Variants of a minibinder against DinB

The target was damage-inducible protein DinB.

Target sequence: MPYDTLRVFRKHARNNRLANLRLHRACLQLSQEAFVARRVSFFPTIRATLNHIYTVDRFYIDALQGGTLGYAAFAEEQPFASMAALHGAQTELDEVLIAFVDGLDEDGLSALVNIHRGERIQLDRRDDILSHLFQHQTHHRGQVHAMLSGTAVKPPQLDEFIVGDDAQARKDEMDALGWKEDDLMFPARRPA

Starting binder sequence: MRLVRIIKKTFKTSQADEVLRWVRAHQNAADAEGIRTGRDFVFSALLKEAGGRQYITITIKEED

In silico complex, binder last:
Amino acid sequence: MPYDTLRVFRKHARNNRLANLRLHRACLQLSQEAFVARRVSFFPTIRATLNHIYTVDRFYIDALQGGTLGYAAFAEEQPFASMAALHGAQTELDEVLIAFVDGLDEDGLSALVNIHRGERIQLDRRDDILSHLFQHQTHHRGQVHAMLSGTAVKPPQLDEFIVGDDAQARKDEMDALGWKEDDLMFPARRPA
Amino acid sequence: MRLVRIIKKTFKTSQADEVLRWVRAHQNAADAEGIRTGRDFVFSALLKEAGGRQYITITIKEED
């Protein structure tokens, strides 16, 4: 049997959901003052950084699905003023991404995608865009993790969601989502 | 924006990498022409798929 290259992407989409859940549970403990406080970071607040993750995800996920939203995804740079609203919106996007990846086969994974960038259209491979999205997410979650060190909320561990040996370490998030370890370790294709 | 050039080519769906190489070659040529002539081009490549084929349209536009 040939190696299932989709398995890697199905696991990364699930890792993204689990890592956001854990990080967001920590961020939901912040006062509004702490959420919007200016800090030494590329984006100056936890609010700005988490909203940036959301708007970039919206931009790429729409394009991956064949949409043409483009830069309208960034019409509001910080669309969510509260952590609770942002958490709800990001949860919805994370679930859409999992469903999208679960529906791909190898031809779909390697296919080209139109990415609308204002007056131009970028053409790239879907697997490269997915890889970029996961790297982008991880990069900015790391910035939020660092900013949490200046708050009363302890930065949570964000790297326990891929390997089998970490099963106990991710149990709380898996239970919260109703996921079995087999769903994460052996994710199946789910055609649309 | 003013349209400068349109280039079209059809590929099989299995030829994603060939599409990207072809697009990049045209982008490099447009970039070189822009440098040589002092013009600022906007380069786009649009994919449409139908019947097992990929229809690629390159458009090169110029800012006013």

All structures and binding effects here were predicted by computation, not measured.

The first mutant, L20W in the binder's helix, was predicted to bind on par with the starting design. Leucine had rested against target L112, L123 and R125. Tryptophan traded L123 for a hydrogen bond to target D124, and binder R24 engaged D124 and the L123 backbone. Binder A16 and I56 lost their packing, perhaps cancelling those gains, and the start remained the working design.

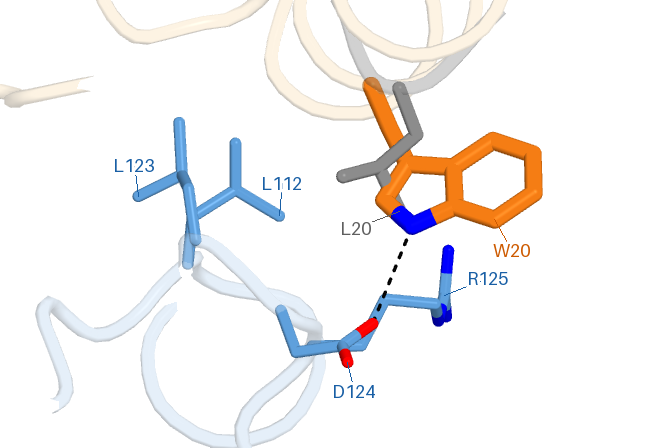
L20W beside target L112, L123, D124 and R125, with the old side chain gray, the new one orange and target residues blue. The close-ups each come from a single predicted structure, whose polar contacts are dashed; the text counts only contacts that most of the models share.

M1L, at the binder's N-terminus, appeared inconsequential for predicted binding. Leucine lay against target E119 as methionine had, so either nonpolar side chain seemed adequate there. Methionine stayed.

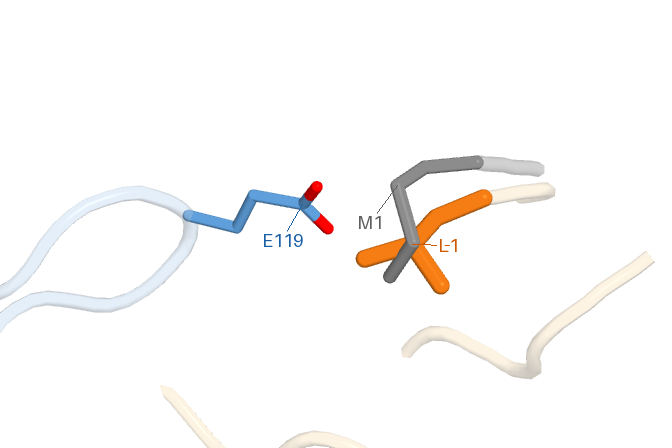
M1L with target E119.

The mutant carrying D17E in the helix matched the working design in computed binding. Aspartate had formed a salt bridge with target R125, whereas the longer glutamate found no lasting partner, and binder I56 lost touch with target L123. Those contacts may have contributed little, but the replacement was not kept.

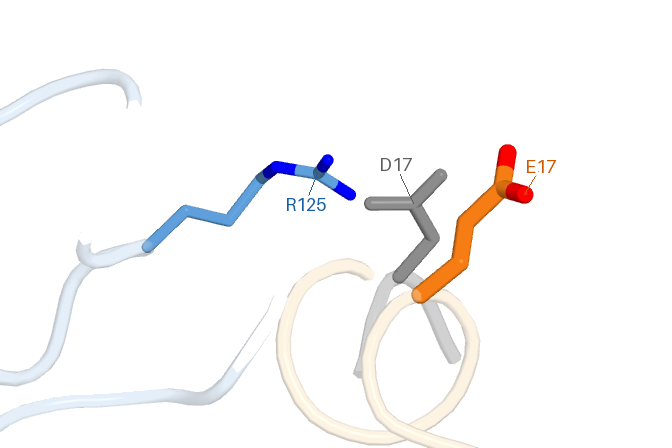
D17E with target R125.

The model suggested that L20S left affinity where it was. The small, polar serine only grazed target L112 and R125, and neither it nor binder I56 packed against target L123. The contacts did not explain why losing so much packing cost so little. Leucine was retained.

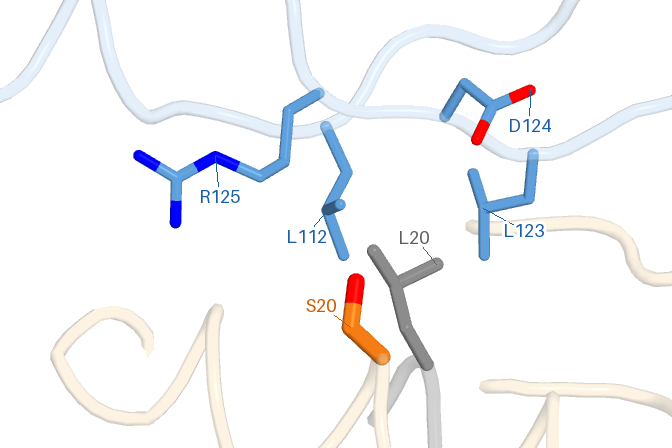
L20S with target L112, L123, D124 and R125.

After A16V in the helix, predicted binding was worse than that of the working design. Alanine had sat against target L112, but the valine mutant could not be placed reliably on the target. That left no trustworthy contacts to explain the drop, and the mutant was set aside.

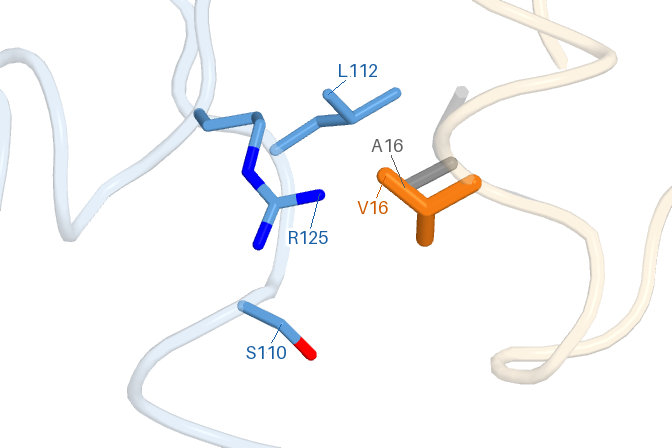
A16V with target S110, L112 and R125.

L47I, in the binder's second strand, appeared detrimental to modelled binding and was dropped. Leucine had touched target L112 and L123 while its backbone hydrogen-bonded to target N114. With isoleucine the bound arrangement was uncertain. Isoleucine branches right next to the backbone, which may have been awkward where the chains came so close.

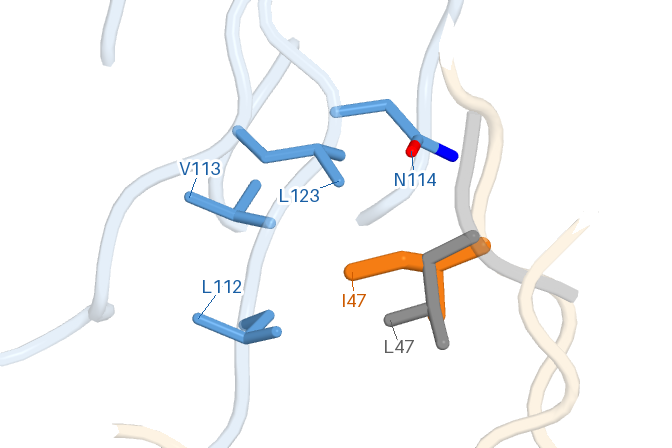
L47I with target L112, V113, N114 and L123.

With V19T in its helix, the binder was predicted to underperform the working design. Valine had packed against target L112, and the mutant gave no dependable complex. Threonine has nearly the same shape but swaps a methyl for a hydroxyl, plausibly a poor partner for leucine. Valine stayed.

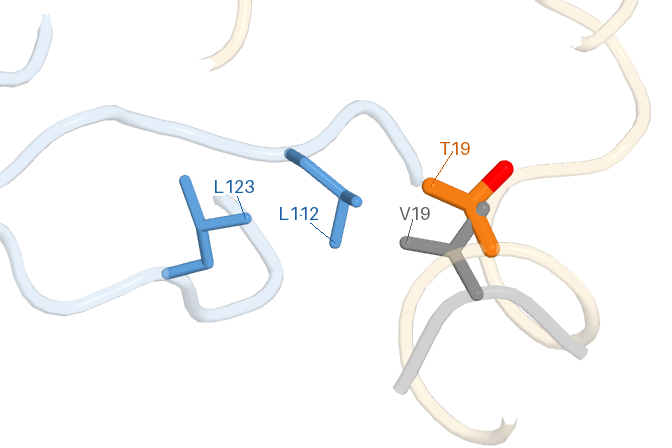
V19T with target L112 and L123.

The model put affinity higher than before with L47A. Alanine preserved the second strand's contacts with target L112 and L123 and its backbone hydrogen bond to target N114, although binder I56 came away from L123. No new contact accounted for the gain. Taken with the isoleucine result, it suggested that a small side chain let the strand settle more easily. L47A entered the working design.

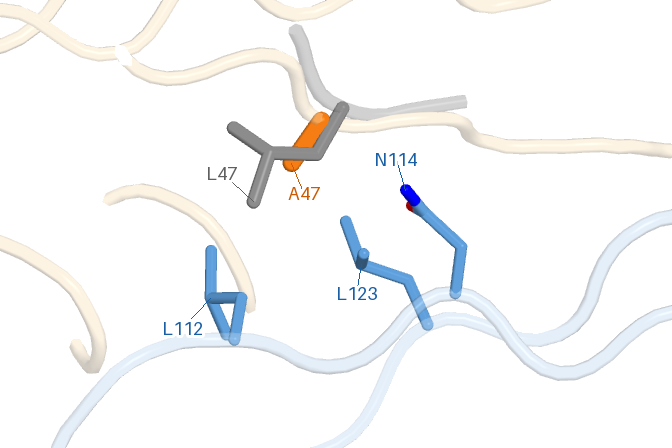
L47A with target L112, N114 and L123.

Computed binding after E63R, near the binder's C-terminus, was level with that of the working design. Glutamate had no stable partner, while arginine formed a salt bridge with target E119. Exposed charge pairs often gain little because water competes for them, which may have applied here. The working design was unchanged.

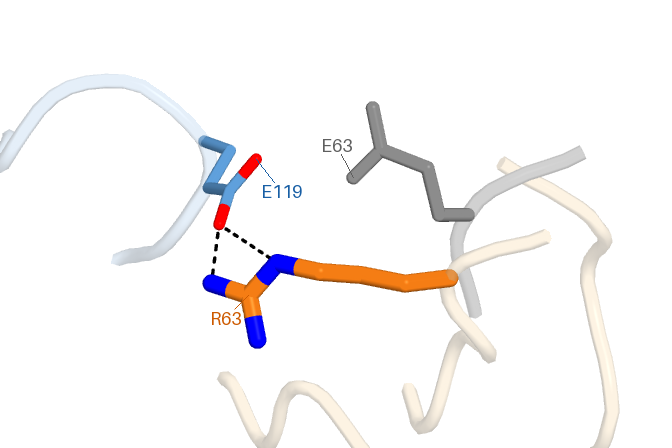
E63R with target E119.

S44V, in the second strand, appeared severely detrimental to predicted binding and was discarded. Serine had nestled against target R120 and I121 and hydrogen-bonded to the I121 backbone. The mutant had no convincing placement. Valine lacks a hydroxyl and adds bulk, so it probably could not reproduce that close polar fit.

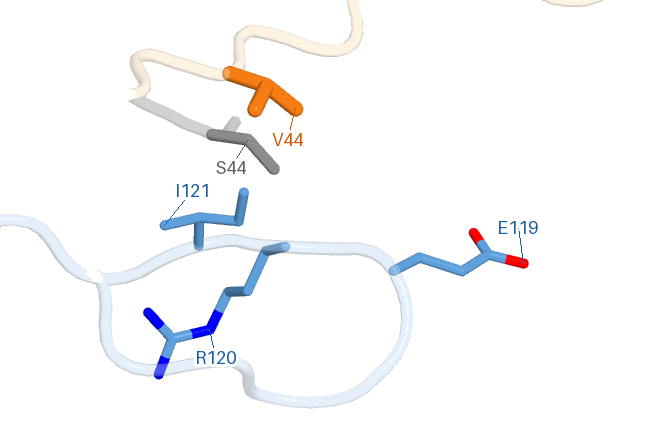
S44V with target E119, R120 and I121.

The mutant carrying A16E outperformed the working design in modelled binding. Where alanine had reached only target L112, glutamate extended along S110, A111 and L112 and hydrogen-bonded to S110. Its length and polar tip likely let the helix use more of this surface. A16E was carried forward alongside L47A.

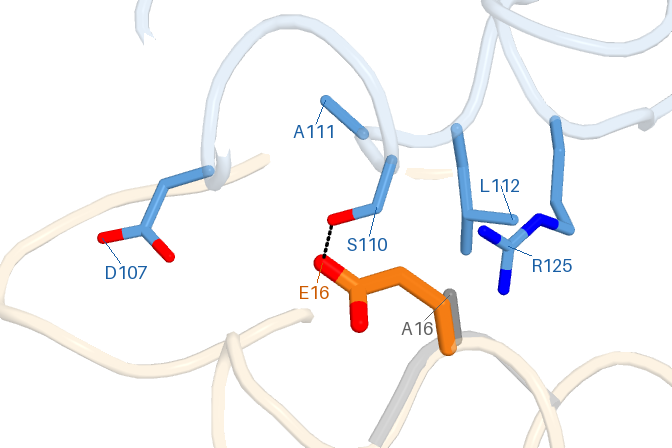
A16E with target D107, S110, A111, L112 and R125.

According to the model, V19L left affinity lower than before. Leucine still met target L112, and binder L46 picked up target N114, but binder E16 lost target A111. The larger side chain may have nudged the helix out of position. Valine was kept, having fared better than both a polar and a bulkier alternative.

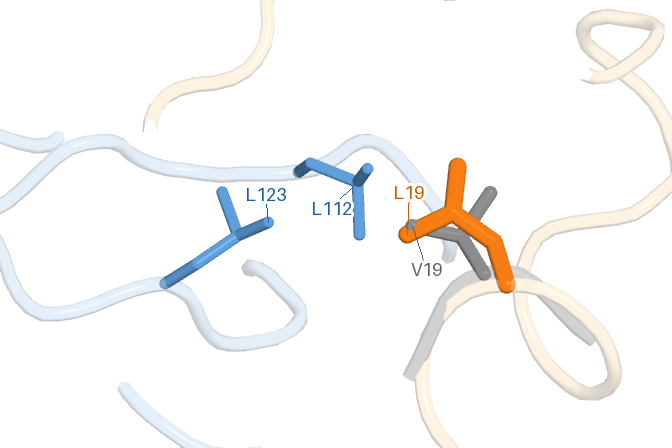
V19L with target L112 and L123.

With Q54Y in the third strand, predicted binding was better than that of the working design. Glutamine had only brushed target L112, whereas tyrosine packed against it and hydrogen-bonded to its backbone. An aromatic ring tipped with a hydroxyl suits both jobs, and this apparently outweighed the loss of the hydrogen bond between binder E16 and target S110. Q54Y joined the working design.

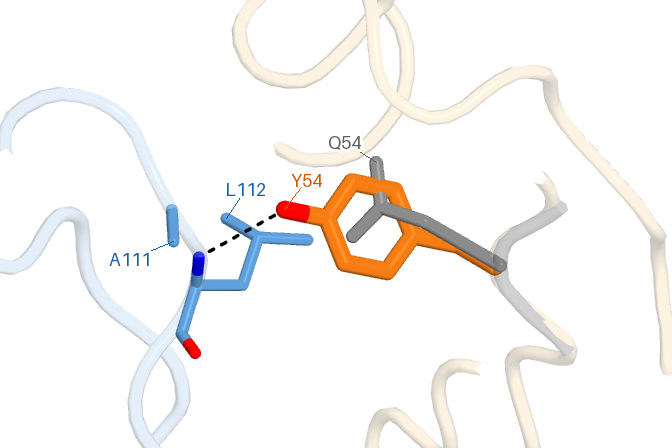
Q54Y with target A111 and L112.

L20H appeared highly damaging to computed binding and was rejected. Leucine had spanned target L112, L123 and R125, but no reliable complex emerged with histidine. Since tryptophan and serine had both been tolerated in the starting design, neither size nor polarity alone explained this. The cause may have been specific to histidine or to the replacements adopted since.

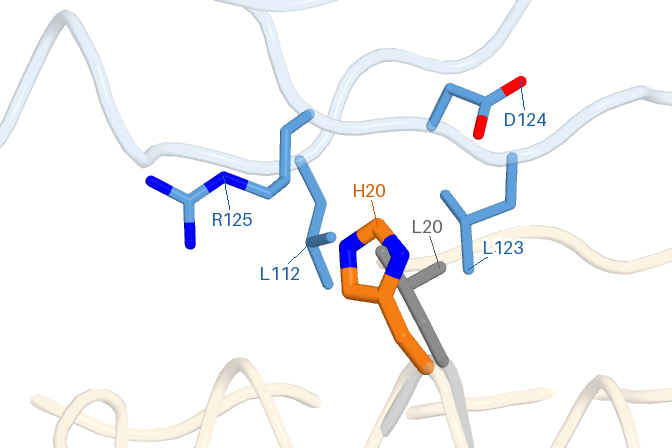
L20H laid onto the earlier design's pose, with target L112, L123, D124 and R125.

The double mutant carrying E16V and E63R was predicted to outperform the working design, and both replacements were kept. Valine held on to target S110 and L112 while giving up A111, arginine formed a salt bridge with target E119, and binder L46 gained contact with target N114. Earlier, valine at position 16 had done worse than alanine and E63R had made no clear difference. Neither was tried alone in this background, so neither could take the credit. The presence of binder A47 and Y54 may have changed what fitted around target L112.

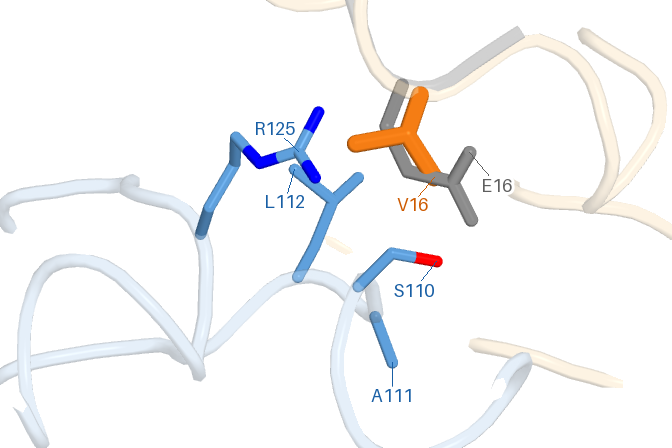
E16V with target S110, A111, L112 and R125.

The model suggested that F43H and S44D together, both in the second strand, left affinity far lower than before. Phenylalanine had only skimmed target R120 and I121, and histidine skimmed R120 alone. Aspartate kept serine's packing but lost the hydrogen bond to the target I121 backbone, while binder K61 gained one to the target E119 backbone. The S44V result made the loss of serine the likelier cause, though F43H could not be cleared. Neither was kept.

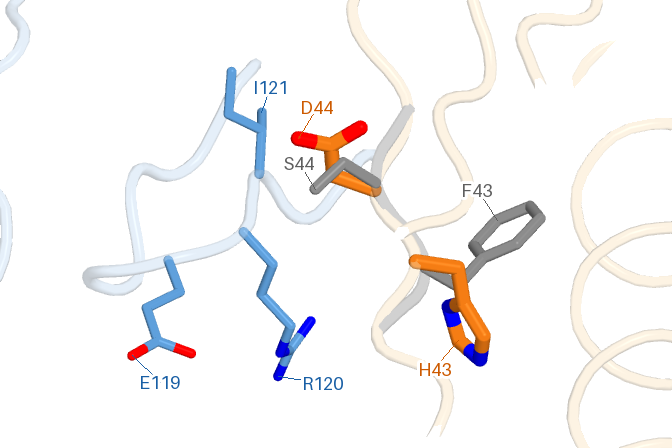
S44D and F43H with target E119, R120 and I121.

The best design overall differed from the start by A16V, L47A, Q54Y and E63R. It was predicted to bind far better than the starting binder, and its interface was modelled with confidence.

Final binder sequence: MRLVRIIKKTFKTSQVDEVLRWVRAHQNAADAEGIRTGRDFVFSALAKEAGGRYYITITIKERD

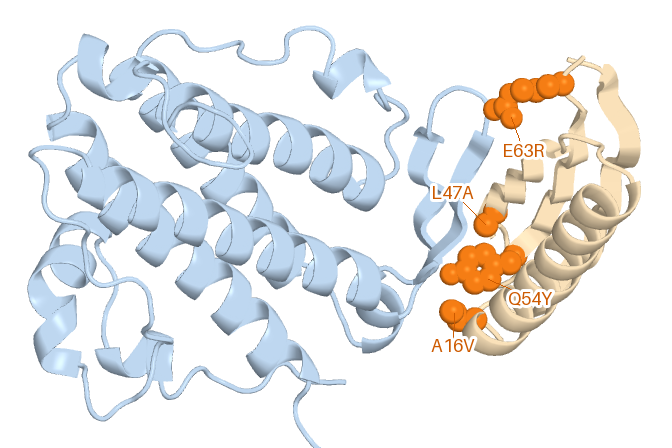
The whole final complex, with the target pale blue, the binder pale orange and side chains that differ from the start as orange spheres.

Overall, the predictions favored a binder that laid a strand along target I121 and covered the nonpolar patch at target L112 and L123. In that strand, binder A45 paired its backbone with that of I121, and L46 packed against target N114 and I121. Position 44 did best as serine, hydrogen-bonded to the target backbone, and position 47 as a small alanine. Around target L112, the preferred binder residues were a compact, nonpolar valine at 19 and a tyrosine at 54 that could both pack and hydrogen-bond. Nothing tried improved on leucine at 20, and the choice at 16 depended on context, with valine favored only in combination.

Binder D17, R24 and R63 formed salt bridges with target R125, D124 and E119, respectively, in the final model, although breaking the first or adding the last on its own had changed little. The predictions argued most strongly against valine at 44, the F43H and S44D pair, and histidine at 20, and also against isoleucine at 47 and threonine or leucine at 19.